The target is an archaeal ArnR1-like winged helix-turn-helix domain-containing protein.

Target sequence: MPYKNNPLSRRGSIMPKIDEILMLLKNNKWHDLKEITEKVEVSIDKLEHILSFLSEYDFIQLGLNQKKVKLKPHLFKFLTEIQQLEKVTSING

Starting minibinder sequence: MNKKEIKKAKKLLKKAYEILKRFEKMIEKQGGDLDEFVQQLRSFLESLIERVEKIIKKLKKKQ

Folding the sequences together gives this model.
């Protein structure tokens, strides 16, 4: 496996930044932008651009003078319902 | 019992396609300057559709 994108950056997966951000937000909690920049390895300027994009498409909500972010309730509910049905259908088993 | 879960899954699939449709309309309005993020978000939405389709297939097998 080449070392271009992987061994020094192993945090469990190689994912697009948007996917990493959305996965972090799935717990339905407010997250500081600083926390996200540290966990996703993205500059604050790029993160603000991504969050502005996600907010425009109604996926997230921004709070506390745009320093905190959380999934929109409709998206959280949607993702939770998928996960619950996956459990009932034993997709991971 | 599976009839209720299949009904829920079909509603979720409809919601996923509605979200994707709204997303595509917003992309047309913006002119495509966010190609990197557009591709990432489209892939995420497509993965949600695939997850719901898998749920439906599994539920129909148990029926």
């Amino acid at each position: 496996m080449p070392y271009k994108n992987n061994p020094l950056s192993r945090r469990g997966s190689i994912m697009p930044k948007i996917d990493e951000i959305l996965m972090l937000l799935k717990n339905n909690k407010w997250h500081d932008l600083k926390e996200i920049t540290e966990k996703v390895e993205v500059s604050i300027d790029k993160l603000e651009h991504i969050l502005s994009f996600l907010s425009e498409y109604d996926f997230i909500q921004l709070g506390l003078n745009q320093k905190k972010v959380k999934l929109k309730p409709h998206l959280f509910k949607f993702l939770t319902e998928i996960q619950q049905l996956e459990k009932v259908t034993s997709i991971n088993g | 019992m599976n009839k209720k879960e299949i009904k829920k899954a079909k509603k979720l699939l409809k919601k996923a396609y509605e979200i994707l449709k709204r997303f595509e309309k917003m992309i047309e309005k913006q002119g495509g300057d966010l190609d990197e993020f557009v591709q990432q978000l489209r892939s995420f939405l497509e993965s949600l559709i695939e997850r719901v389709e898998k749920i439906i297939k599994k539920l129909k097998k148990k029926q």

All structures and binding outcomes here come from computer predictions of the complex, and none is measured.

Q: How does the starting binder fare with Lys15 to Val in helix 1 and Arg51 to His in helix 2?

A: The mutant is predicted to bind far worse. Val15 still lies against target Phe78, but His51 trades arginine's salt bridge with target Glu86 for a hydrogen bond and leaves target Ile82, as does binder Leu48. Weaker pairing and packing may contribute, though neither edit is tested alone. The starting design remains the incumbent, or best so far.

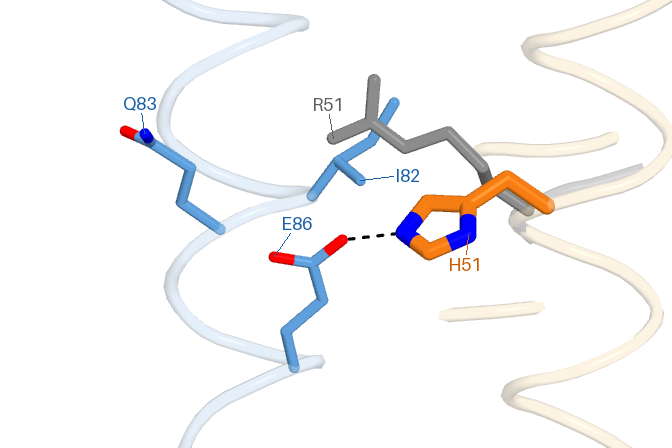
Arg51 to His near target Ile82 and Glu86, with the old side chain gray, the new one orange and target residues blue. In every panel, a dashed line is a polar contact in that particular model; the text counts only contacts that most of the models share.

Q: What about Gln30 to Asp in helix 1 with Phe37 to Pro in helix 2?

A: This pair underperforms the incumbent in silico. Asp30 replaces a hydrogen bond to target Glu56 with a like charge nearby. Phe37 reaches target Ile18, Lys46, His49, Ile50 and Phe53, whereas proline, which also tends to disrupt helices, keeps only Phe53. Either change could be costly.

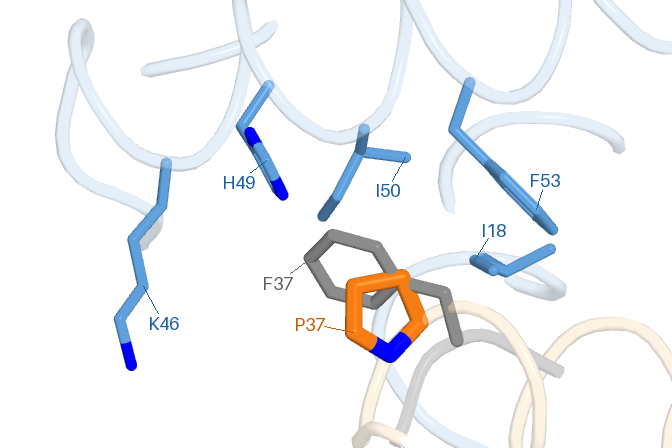
Phe37 to Pro beside target Ile18, His49, Ile50 and Phe53.

Q: What follows from Lys8 to Arg in helix 1 and Leu48 to Thr in helix 2?

A: Predicted binding is about the same, so the incumbent stays. Where lysine only grazes target Leu85, Arg8 rests on it and forms a salt bridge with target Glu81. The smaller Thr48 keeps target Phe78 but loses Leu79 and Ile82. Gain and loss may cancel.

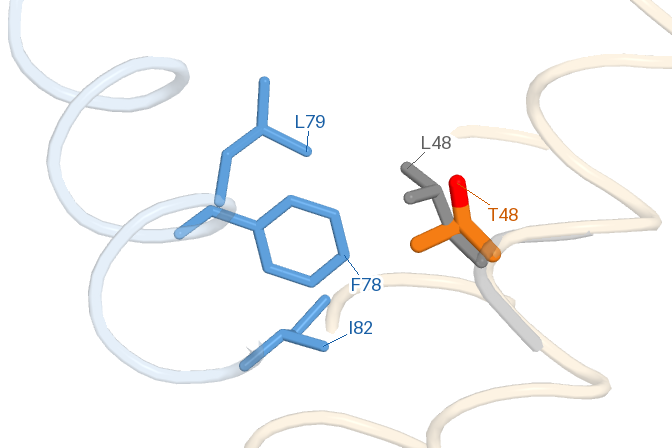
Leu48 to Thr near target Phe78, Leu79 and Ile82.

Q: How do Ala9 to Glu in helix 1 and Leu34 to Asn in the loop compare?

A: The mutant is predicted to bind worse and is dropped. Ala9 just brushes target Leu85, while Glu9 and both versions of residue 34 have no lasting contact with the target. Binder Glu5 leaves that leucine and binder Lys58 gains target Thr89, but these shifts do little to explain the result.

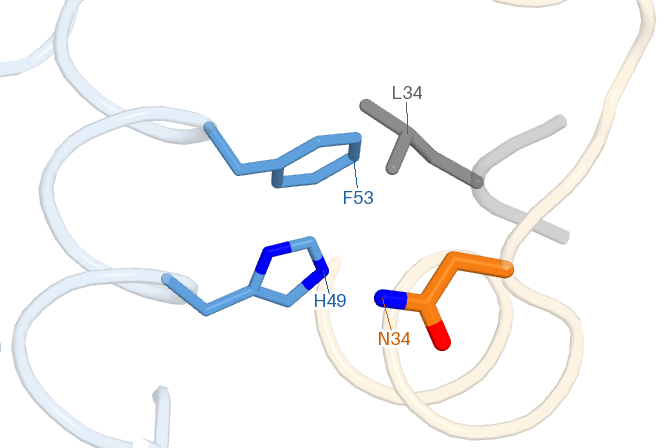
Leu34 to Asn, shown with target His49 and Phe53.

Q: What happens with Leu12 to Tyr and Arg22 to Ser, both in helix 1?

A: The mutant underperforms by a wide margin in silico. Tyr12 retains target Phe78 and Glu81 but loses Ile82, and binder Lys15 and Ile19 come off Phe78, suggesting that the larger ring fits poorly. Ser22 gives up the salt bridge to target Asp58, and new contacts with target Tyr57 apparently cannot compensate.

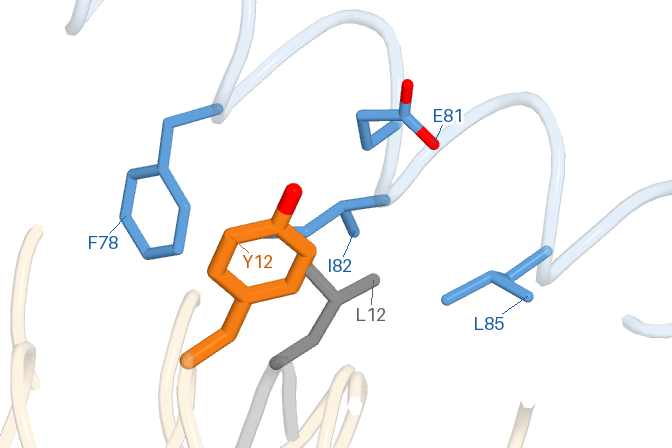
Leu12 to Tyr near target Phe78, Glu81 and Ile82.

Q: And Met26 to Lys with Ile27 to Ala, late in helix 1?

A: This mutant is predicted to bind better and becomes the incumbent. Met26 contacts target Tyr57 alone, while Lys26 lies along both Tyr57 and Glu56. Lysine may suit the spot because its hydrocarbon stem can cover a ring while its positive tip sits near an acid. Residue 27 skims that tyrosine before and after, and its share of the gain is unknown.

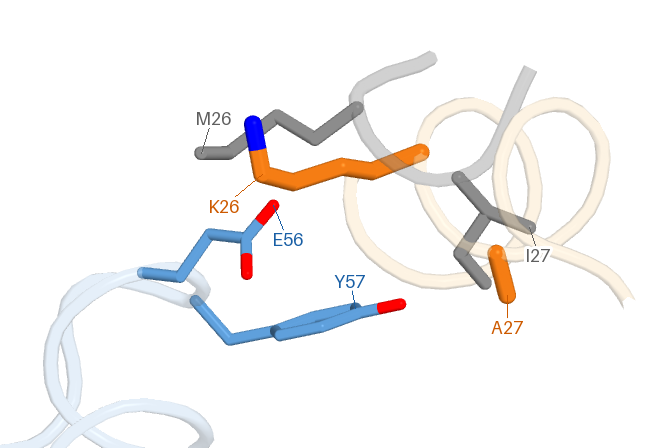
Met26 to Lys and Ile27 to Ala beside target Glu56 and Tyr57.

Q: What comes of Ala9 to Ile in helix 1 and Leu45 to Tyr in helix 2?

A: Predicted binding is much worse. Ile9, like alanine, hardly reaches target Leu85. Tyr45 keeps leucine's contact with target Phe59 and adds Phe78, but binder Leu12, Lys15 and Ile19 lose target Ile82, Phe78 and Phe59, respectively. The added bulk may push helix 1 away.

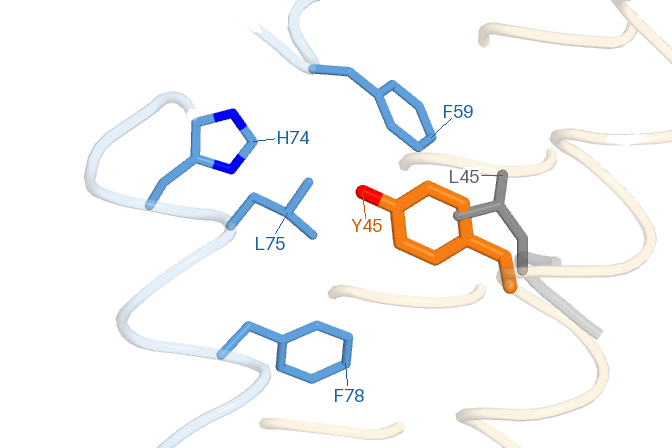
Leu45 to Tyr near target Phe59 and Phe78.

Q: How does Arg51 to His fare alongside Lys58 to Leu, both in helix 2?

A: The mutant is level with the incumbent in silico and is not kept. His51 again swaps the salt bridge with target Glu86 for a hydrogen bond and leaves Ile82, but now also meets target Asn6 and Pro7. Leu58 loses a faint touch on target Thr89. Histidine can thus be tolerated, which casts suspicion on Val15 in the first mutant, although the backgrounds differ.

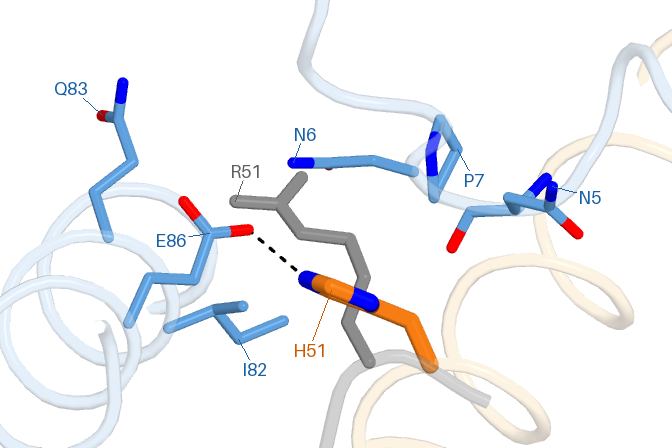
Arg51 to His near target Asn6, Pro7, Ile82 and Glu86.

Q: What is the effect of Gln30 to Val in helix 1 with Phe44 to Leu in helix 2?

A: The mutant underperforms in silico. Valine cannot make glutamine's hydrogen bonds to target Glu56 and Tyr57. Phe44 sits against target Leu22 and Leu79, whereas the smaller Leu44 only grazes Leu22 and Asp19. Both losses plausibly matter.

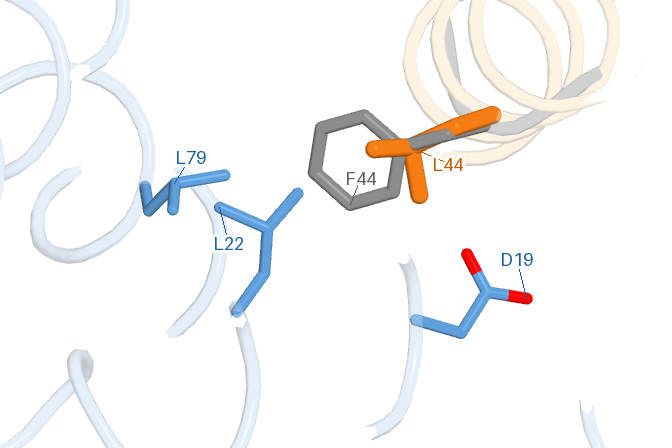
Phe44 to Leu near target Asp19, Leu22 and Leu79.

Q: What about Ala16 to Lys and Lys26 to Gly in helix 1?

A: The mutant is predicted to bind far worse. Ala16 nestles against target Phe78, but Lys16 meets Phe59 instead, and the binder shifts on the target, perhaps for lack of room. Gly26 loses target Glu56 and Tyr57, and its flexibility may weaken the helix.

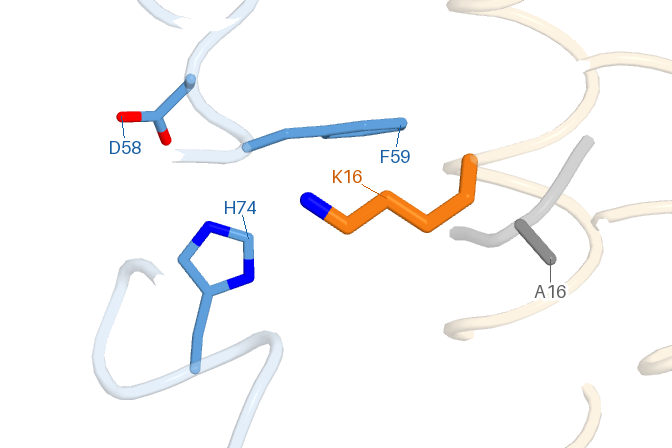
Ala16 to Lys near target Asp58, Phe59 and His74, with the old binder laid onto the new pose.

Q: How do Phe37 to Ile and Gln40 to Leu, early in helix 2, turn out?

A: Predicted binding is worse. Ile37 keeps target His49 and Ile50 and adds Lys46, but loses Ile18 and Phe53. Leu40 touches target Ile14 and Ile18, yet cannot make glutamine's hydrogen bond to the Ile18 backbone. The new nonpolar contacts seem a poor exchange.

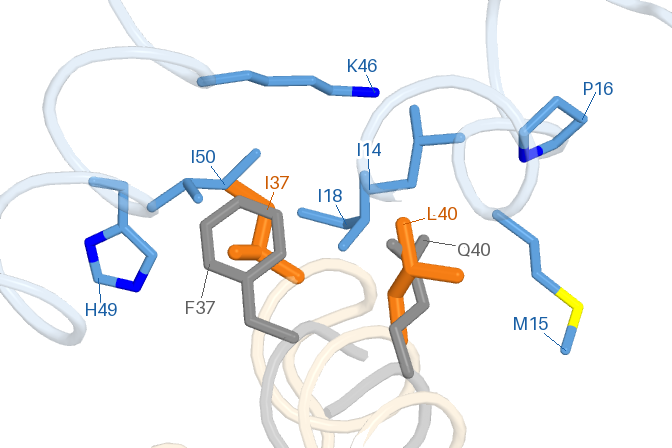
Phe37 to Ile and Gln40 to Leu near target Ile14, Ile18, His49 and Ile50.

Q: What do Ala9 to Trp and Gln30 to Lys do in helix 1?

A: The mutant underperforms the incumbent in silico. Trp9 reaches target Ile82, Leu85, Glu86 and Thr89, far beyond alanine, and Lys30 replaces hydrogen bonds to target Glu56 and Tyr57 with a Glu56 salt bridge. However, binder Leu12 and Leu48 leave target Phe78, and binder Lys26 leaves Glu56. New contacts may come at the expense of more useful ones.

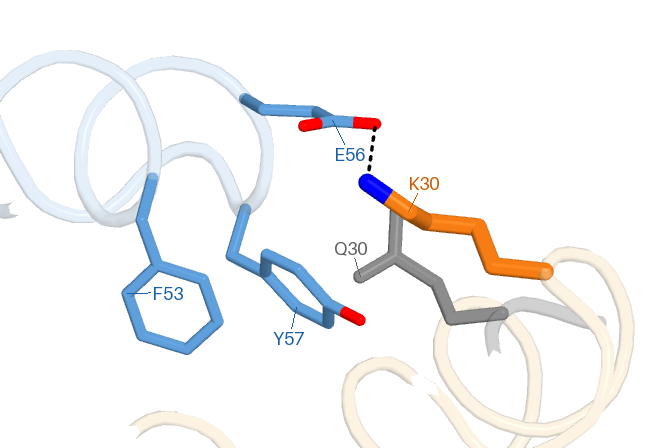
Gln30 to Lys near target Phe53, Glu56 and Tyr57.

Q: What happens with Gly32 to Arg in the loop and Leu41 to Ala in helix 2?

A: The mutant outperforms the incumbent in silico and takes its place. Where glycine makes no lasting contact, Arg32 lies on target Phe53 and forms a salt bridge with Glu56. Ala41 loses target Leu54 and Tyr57 but keeps Phe53 and Phe59. Binder Phe23 now reaches both of these rings and binder Phe44 reaches Phe59, so alanine may make room for its neighbours. The two edits' contributions cannot be separated.

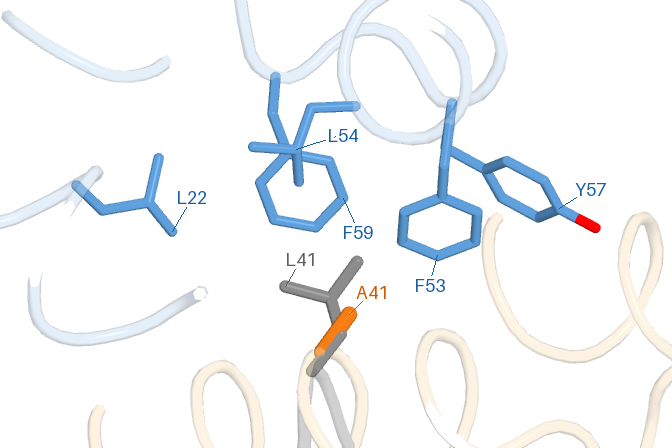
Leu41 to Ala near target Phe53, Leu54, Tyr57 and Phe59.

Q: How does helix 2 take Leu48 to Tyr and Ile55 to Tyr?

A: The mutant is predicted to bind much worse. Tyr48 meets the same target residues as leucine (Phe78, Leu79 and Ile82), while Tyr55 keeps target Leu85 and trades Glu86 for Thr89. Binder Lys15 loses target Phe78 and binder Phe44 loses Phe59. Crowding is possible, but the contacts hardly account for so large a drop.

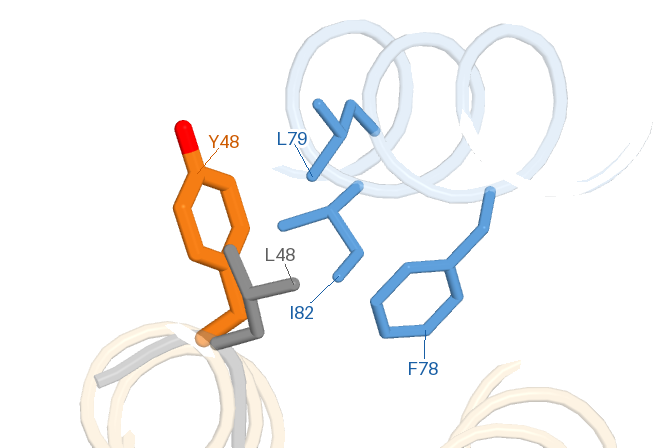
Leu48 to Tyr near target Phe78, Leu79 and Ile82.

Q: And Phe44 to Gln with Ile55 to Lys in the same helix?

A: This pair heavily underperforms in silico. Gln44 abandons target Leu22 and Phe59 for Asp19. Lys55 keeps target Leu85 and Glu86 and adds a hydrogen bond to the Val88 backbone. Removing two hydrophobic side chains from a largely nonpolar interface probably outweighs that gain.

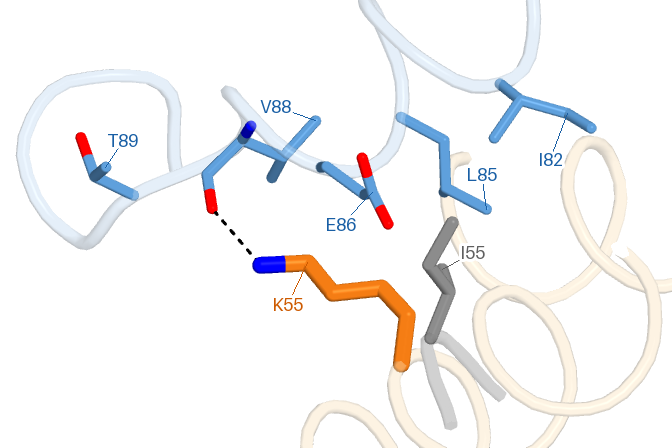
Ile55 to Lys near target Leu85, Glu86 and Val88.

Q: What follows from Lys15 to Tyr in helix 1 and Phe37 to Leu in helix 2?

A: Predicted binding hardly moves, and the incumbent stays. Tyr15 remains on target Phe78 and adds a hydrogen bond to His74. Leu37 loses target His49 but holds Ile18, Ile50 and Phe53, the nonpolar set that proline and isoleucine each keep only in part. That may explain why leucine is tolerated.

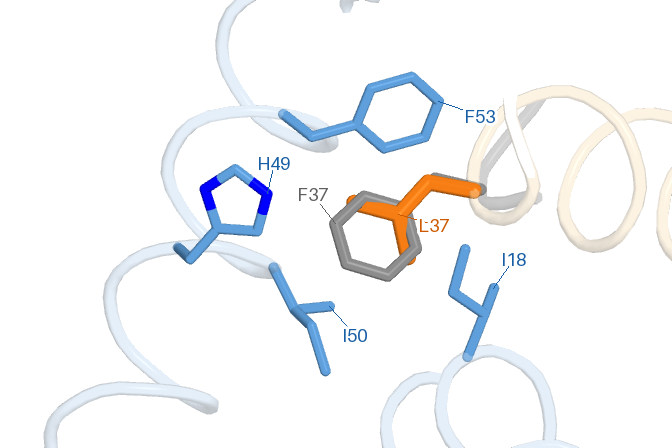
Phe37 to Leu beside target Ile18, His49, Ile50 and Phe53.

Q: What about Lys58 to Ala and Lys62 to Met at the end of helix 2?

A: The mutant matches the incumbent in silico and is not adopted. Residue 58 touches target Thr89 either way, and Met62 adds a contact there that lysine lacks. This edge of the interface seems to contribute little.

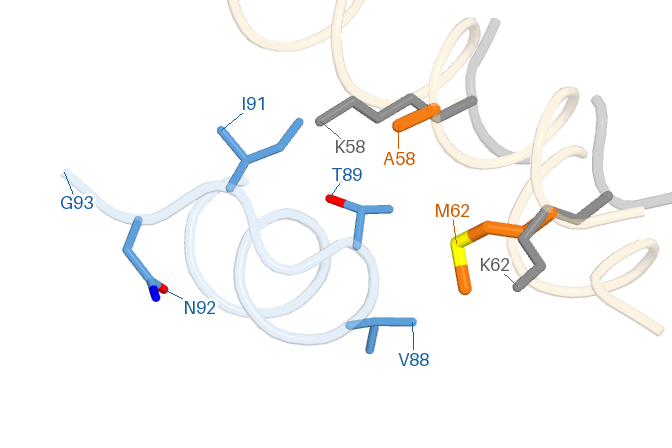
Lys58 to Ala and Lys62 to Met near target Val88, Thr89 and Ile91.

Q: How do Val38 to Met and Leu45 to Gln in helix 2 compare?

A: Predicted binding is about unchanged, leaving the incumbent in place. Met38 keeps target Phe53 and adds Tyr57, while binder Phe37 loses target Ile18. Gln45 stays against target Phe59 as leucine does, suggesting that size matters more than polarity here.

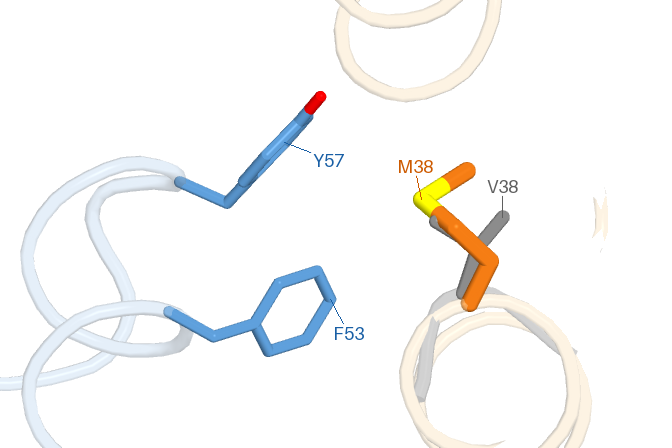
Val38 to Met beside target Phe53 and Tyr57.

The best design overall carries Met26 to Lys, Ile27 to Ala, Gly32 to Arg and Leu41 to Ala. It is predicted to bind far better than the start, with a confidently modelled interface.

Final sequence: MNKKEIKKAKKLLKKAYEILKRFEKKAEKQGRDLDEFVQQARSFLESLIERVEKIIKKLKKKQ

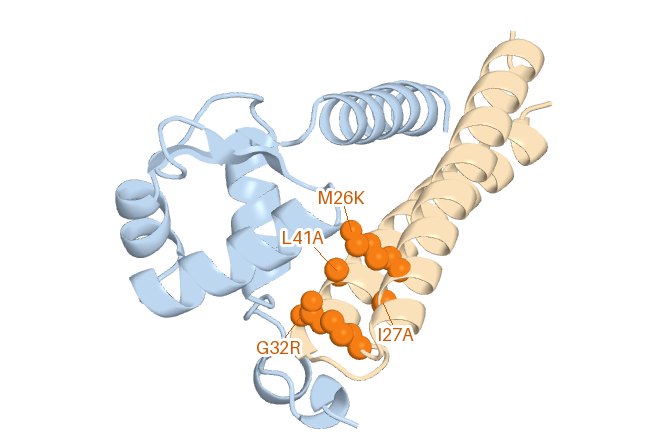
The whole final complex, with the target pale blue, the binder pale orange and side chains that differ from the start as orange spheres.

Although paired edits leave individual roles uncertain, the predictions favor close nonpolar packing over two target patches. Around target Phe53, Tyr57 and Phe59, extending to Ile18 and Leu22, they favor binder Phe23 and Phe44, phenylalanine or leucine at 37, and a small residue at 41. Around target Phe78, Ile82 and Leu85, they favor binder Ala16 and aliphatic Leu12, Leu48 and Ile55, though threonine at 48 can be tolerated.

At the rim, the predictions favor binder Lys26 and Arg32 near target Glu56, and binder Arg22 opposite target Asp58. They also favor keeping binder Gln30 and Gln40 for hydrogen bonds to target Glu56 and Tyr57 and to the Ile18 backbone, respectively. Changes to avoid, on this computed evidence, are tyrosine at binder positions 12, 45, 48 or 55, larger residues at 9 or 16, loss of the ring at 44, an acid facing target Glu56, and proline or glycine within the contacting helices.